Target, a DUF2922 domain-containing protein from Bacillaceae: MDKVLELYFITADEKTAKIQIEDPVEPVDEAKVRAAMNEMIASQAFKNSAGPYVSAKEARLVATTKTTYLF

Starting antibody Fv: VH: QVQLQQSGAELMKPGASVKISCKATGYTEKHPISEWVKQRPGHGLEWIGEIELKFSVKHYNEKFKGKATFTADKSSNTAYMQLSSLTSEDSAVYYCARVLISDGIRLFYWGQGTSVTVSS VL: DIKMTQSPSSMYASLGERVTITCKASQDIGNNLNWFQQKPGKSPKTLIYRADKLADGVPSRFSGSGSGQDYSLTISSLEYEDMGIYYCLQDFTDPDTFGSGTKLEIK

The site spans a target strand (I19 to I21), a helix (A36, E39, M40, S43) and the following loop (Q44 to Y53). VH covers the strand, the helix and the start of the loop, while VL meets the loop from K47 onward. Binder residues always carry VH or VL, and unprefixed residues are the target's. Numbering is sequential along each chain. All structures and binding outcomes here are computed predictions, untested by experiment.

VH H31, in CDR-H1, hydrogen-bonds to E39 and rests against A45 and F46. Does a design with VH H31->Y outperform the starting antibody?

Yes, it is predicted to bind better, and it becomes the current lead. The tyrosine keeps A45 and F46 and also reaches M40 and S43, so the larger ring probably fills this mostly nonpolar patch more fully. VH K30 gains a salt bridge to E39, and VH F55 gains contacts with I19 and F46.

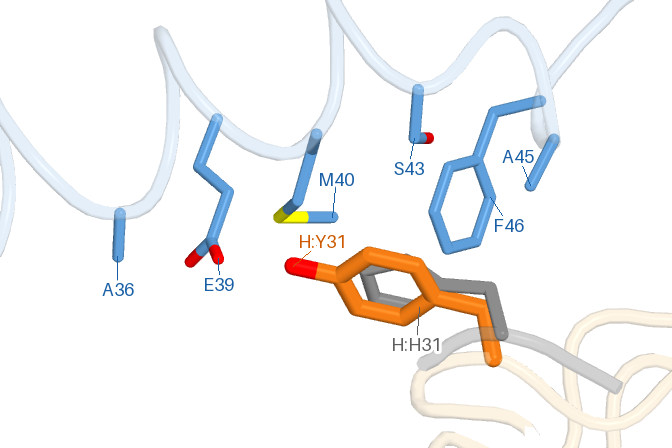
VH H31->Y, with the old side chain gray, the new one orange, and target residues A36, E39, M40, S43, A45 and F46 blue. Each close-up shows one of several predicted models, with close polar atoms joined by dashes; the text counts only contacts that most of the models share.

VL D91, in CDR-L3, only grazes K47. Should you worry that VL D91->E will harm binding?

Yes, binding is predicted to worsen, so the aspartate stays. The glutamate still hardly reaches K47, although VH R106 and VL R50 gain hydrogen bonds to Q44. These contacts do not explain the decline.

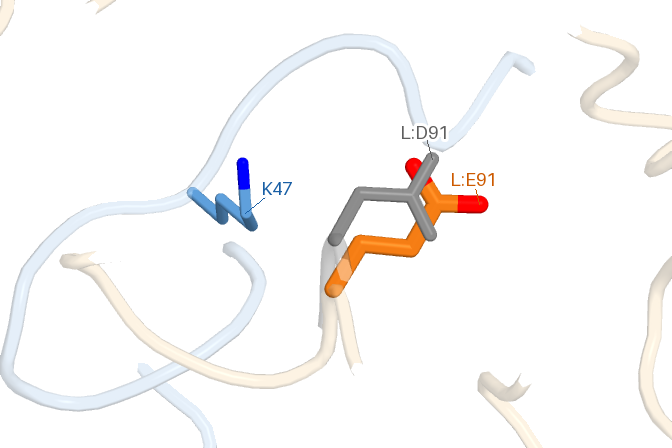
VL D91->E beside target K47.

VL F92, in CDR-L3, lies against P52. With VL F92->S, would the binder hold the target more firmly?

No, the modelled hold is less firm than the current lead's. Serine only skims K47, G51 and P52, while VH R106 gains a hydrogen bond to the A45 backbone. Aromatic rings stack well on proline, and losing that pairing is the likely cost.

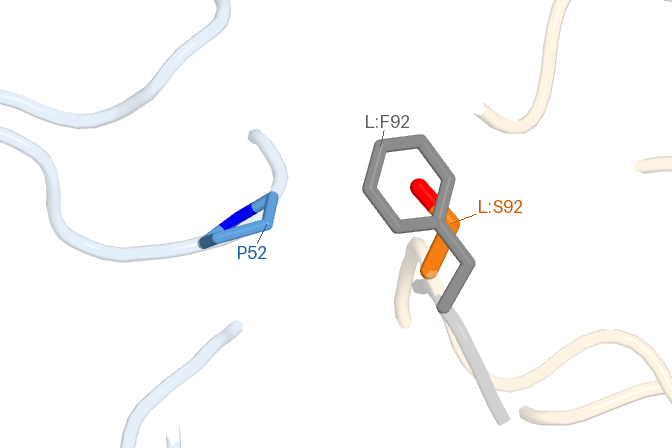
VL F92->S beside target P52.

VH E50, in CDR-H2, has marginal contact with K47. What happens to affinity with VH E50->D?

Predicted affinity falls, and the replacement is dropped. Contact with K47 stays marginal, and VH R106 gains a hydrogen bond to the Q44 backbone. A shorter acid may be less well placed to attract the lysine, but the contacts show no clear cause.

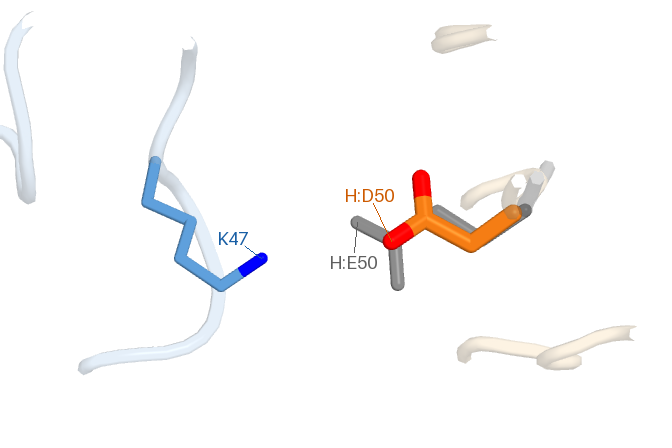
VH E50->D near target K47.

VH R106, in CDR-H3, puts its positive charge close to that of K47. Does VH R106->Y improve recognition of the target?

No, predicted recognition worsens, so the arginine stays. Tyrosine removes the like-charge pairing but only brushes Q44 and K47. The long, flexible arginine may contribute more along this loop than its charge costs.

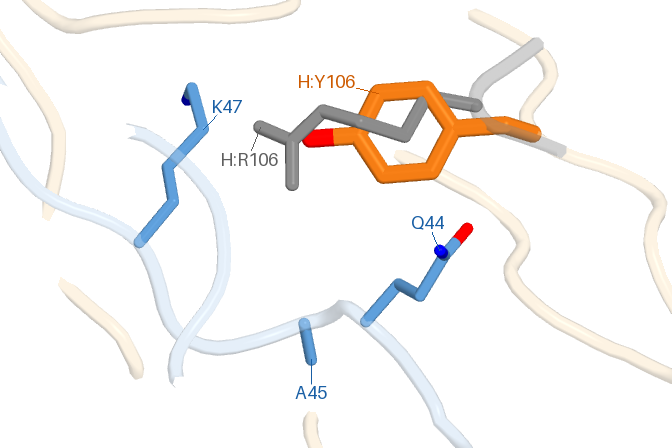
VH R106->Y with target Q44, A45 and K47.

VH I101, in CDR-H3, sits against A45. Is it fair to say that VH I101->L outperforms the current lead?

It is: predicted binding improves, and this design takes over as the current lead. Leucine covers the same alanine, and VH R106 now hydrogen-bonds to the backbones of Q44 and A45. Moving the side chain's branch point may let CDR-H3 settle more comfortably against the target.

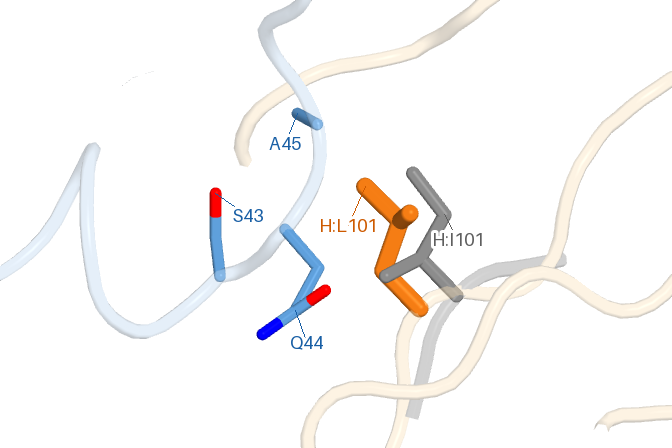
VH I101->L with target S43, Q44 and A45.

VL T93, in CDR-L3, contacts S49. Is VL T93->V a threat to binding?

No, it seems to leave predicted binding alone, and the current lead keeps its threonine. The similarly shaped valine contacts G51 instead. This suggests that one small contact substitutes for another and that the hydroxyl adds little.

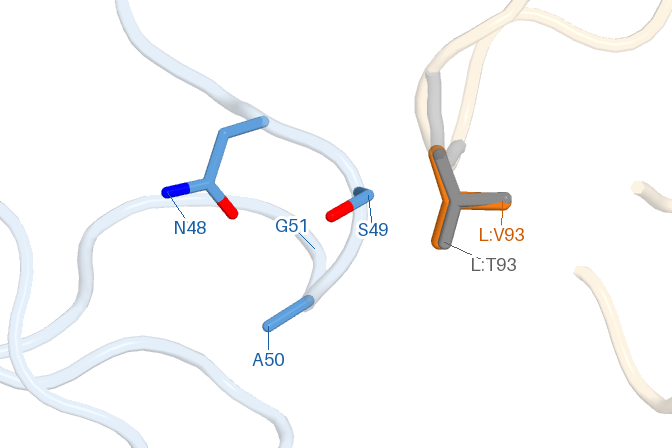
VL T93->V along target N48, S49, A50 and G51.

VL D91 still lies at the fringe of K47. Would VL D91->G give a firmer grip on the target?

No, the computed grip is about as firm as before, and the replacement is not kept. Glycine also makes only glancing contact with K47. The aspartate side chain appears dispensable, even though lengthening it to glutamate is unfavorable.

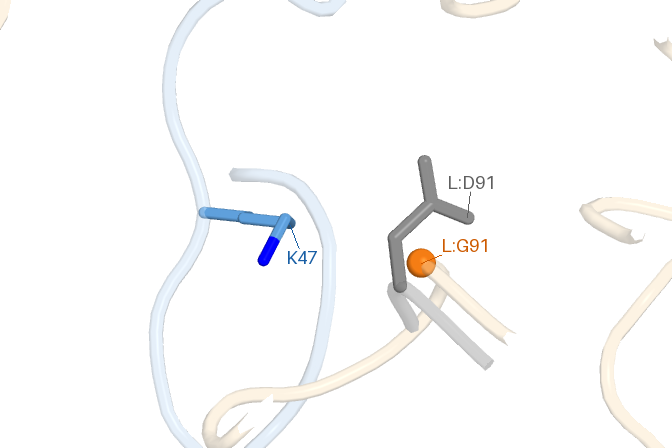
VL D91->G beside target K47.

VL D94, in CDR-L3, forms a salt bridge with K47, rests on N48 and shares a backbone-to-backbone hydrogen bond with it. How does affinity respond to VL D94->Y?

Predicted affinity falls sharply, and the current lead stands. Tyrosine leans on K47, but the salt bridge and the N48 contacts vanish, and the binder shifts on the target. VH K54 replaces VH K30 as the salt-bridge partner of E39, VH Y31 trades M40 for E39, and VH F55 reaches A36. The ring is probably too bulky for a spot where the two backbones meet.

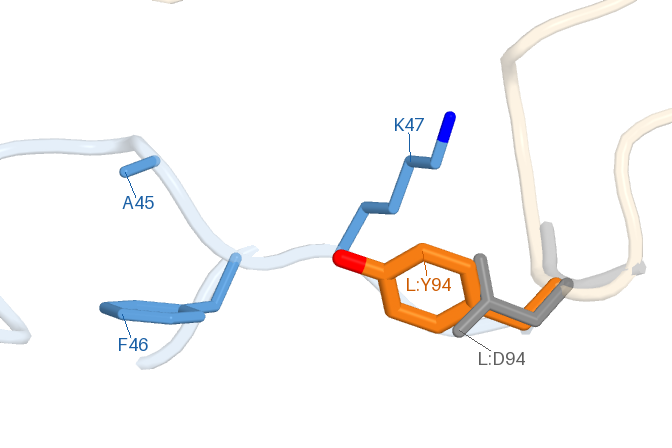
VL D94->Y with target A45, F46 and K47, the old binder laid onto the new pose.

VH G104, in CDR-H3, lightly skirts A42, S43 and Q44. Does VH G104->Y confer better recognition?

No, recognition is expected to worsen, so the glycine remains. Tyrosine does make contact with A42 and Q44, which leaves the loss unexplained by contacts alone. The CDR may need glycine's backbone freedom.

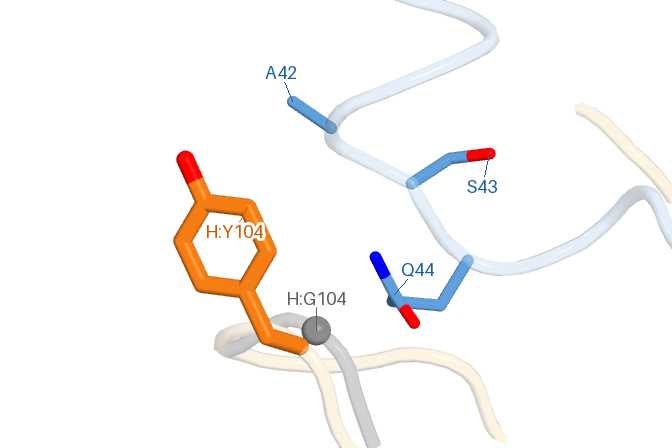
VH G104->Y with target A42, S43 and Q44.

VL D96, in CDR-L3, makes its own salt bridge with K47. Does a design with VL D96->F beat the current lead?

No, it is predicted to underperform and is set aside. Phenylalanine presses against K47, and the lysine loses its salt bridge to VL D94 as well. VH R106 gains contact with K47, and the VL D91 backbone hydrogen-bonds to it, but these probably cannot offset a bulky nonpolar ring beside a charged group.

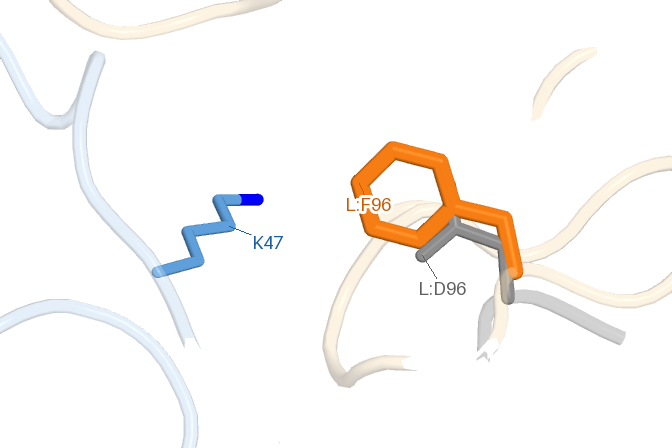
VL D96->F beside target K47.

With the salt bridge from VL D96 to K47 still in the current lead, should VL D96->S worry you?

No, predicted binding is about the same, and the aspartate is retained. Serine hydrogen-bonds to K47, and VH R106 also comes against the lysine. A polar partner seems to be enough here, even without a charge.

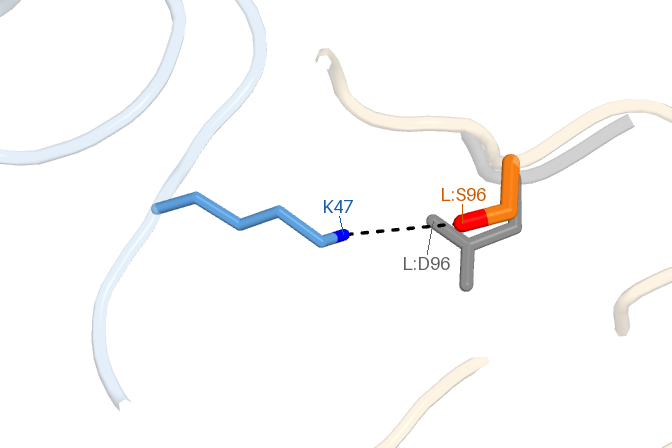
VL D96->S beside target K47.

In the current lead, VH Y31 hydrogen-bonds to E39 and nestles among M40, S43, A45 and F46. Would the binder hold on more tightly with VH Y31->R?

No, the predicted hold is far weaker, and the tyrosine stays. This design cannot be placed reliably on the target, so its contacts are unknown. A flexible, charged side chain is plausibly a poor substitute for a ring on this largely nonpolar patch, even with E39 nearby.

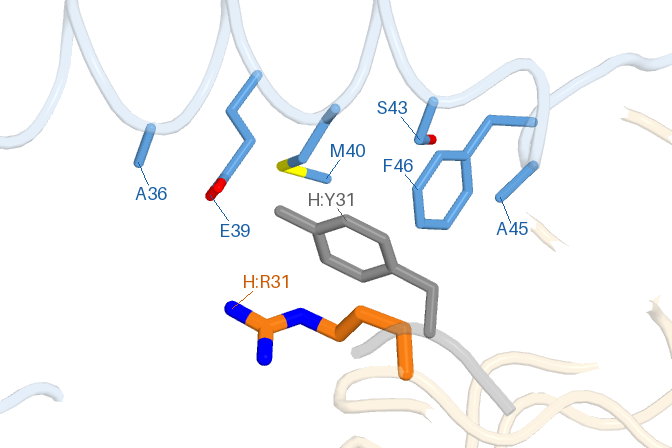
VH Y31->R laid onto the earlier design's pose, with target A36, E39, M40, S43, A45 and F46.

VL D94 pairs its charge with K47 and meets N48 through both packing and a backbone hydrogen bond. What does VL D94->T do to affinity?

Predicted affinity rises, making this design the current lead. Threonine gives up the salt bridge but fits against K47 and N48, keeps the backbone bond and adds a hydrogen bond to the S49 backbone. Elsewhere, VH V57 reaches F46 and the VL D91 backbone bonds to K47, while VH R106 loses its bond to A45. A compact, polar fit along the loop appears to matter more here than charge.

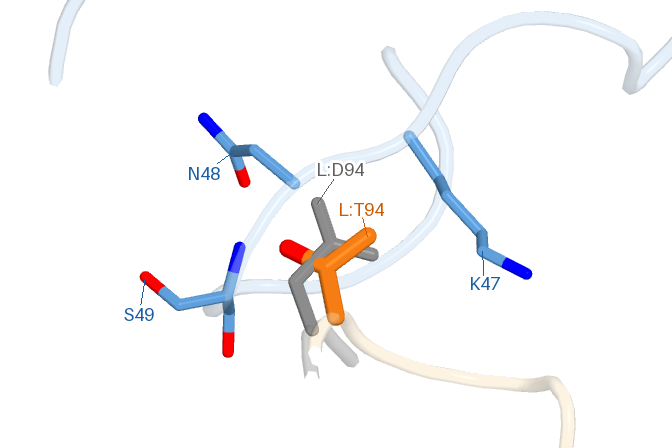
VL D94->T with target K47, N48 and S49.

VH Y31 continues to cover M40, S43, A45 and F46. Is the target better recognized after VH Y31->L?

No, predicted recognition is much worse, and the replacement is discarded. Leucine retains A45 and F46 but loses M40 and S43. Hydrophobicity alone seems insufficient without the reach and flat face of tyrosine.

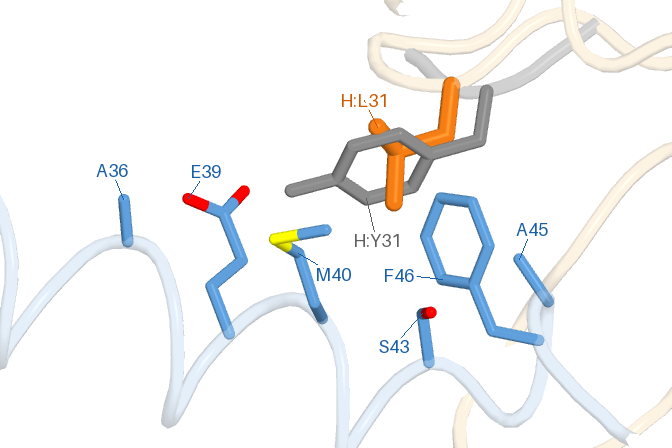
VH Y31->L with target A36, E39, M40, S43, A45 and F46.

VL D96 now supplies the only salt bridge to K47. Is it true that VL D96->E outperforms the current lead?

No, predicted performance is on par, so the current lead is unchanged. Glutamate keeps the salt bridge and lies along K47. VH E50 gains a salt bridge to the same lysine while the VL D91 backbone loses its hydrogen bond, and these changes may roughly cancel.

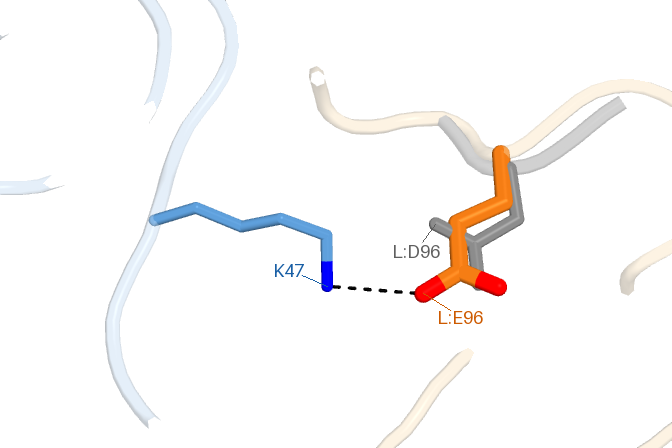
VL D96->E beside target K47.

The best design overall carries VH H31->Y, VH I101->L and VL D94->T. It is predicted to bind far better than the starting antibody, and its interface is modelled with confidence.

Its sequence: VH: QVQLQQSGAELMKPGASVKISCKATGYTEKYPISEWVKQRPGHGLEWIGEIELKFSVKHYNEKFKGKATFTADKSSNTAYMQLSSLTSEDSAVYYCARVLLSDGIRLFYWGQGTSVTVSS VL: DIKMTQSPSSMYASLGERVTITCKASQDIGNNLNWFQQKPGKSPKTLIYRADKLADGVPSRFSGSGSGQDYSLTISSLEYEDMGIYYCLQDFTTPDTFGSGTKLEIK

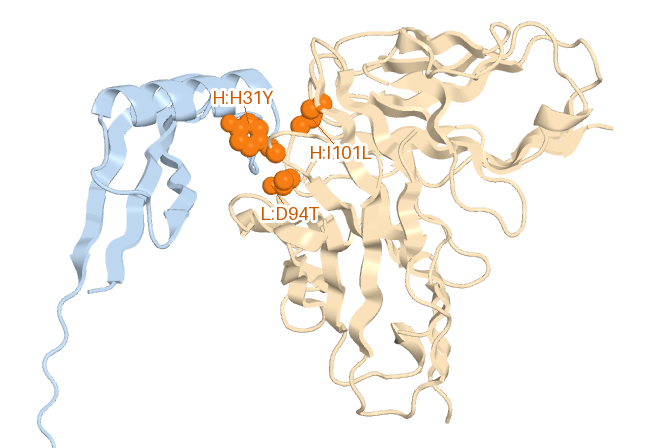
The final complex, with the target pale blue, the binder pale orange and the side chains that differ from the start as orange spheres.

Against this target, the predictions favor aromatic and aliphatic cover over the patch formed by I19, I21, M40, A45 and F46. Tyrosine is the best residue tried at VH 31, with VH F55 and VH V57 covering the strand side, and leucine is preferred to isoleucine at VH 101. At the edges, VH K30 pairs with E39 and VH R106 bonds to the Q44 backbone.

Along the loop, they favor a compact threonine at VL 94 that bonds to the N48 and S49 backbones, a ring at VL 92 against P52, and an acid or a small hydroxyl at VL 96 for K47. They disfavor bulky rings at VL 94, VL 96 and VH 104, arginine or leucine at VH 31, and tyrosine at VH 106. Lengthening VL D91 or shortening VH E50 also lowers predicted binding, so even a residue with little direct contact may not be free to change.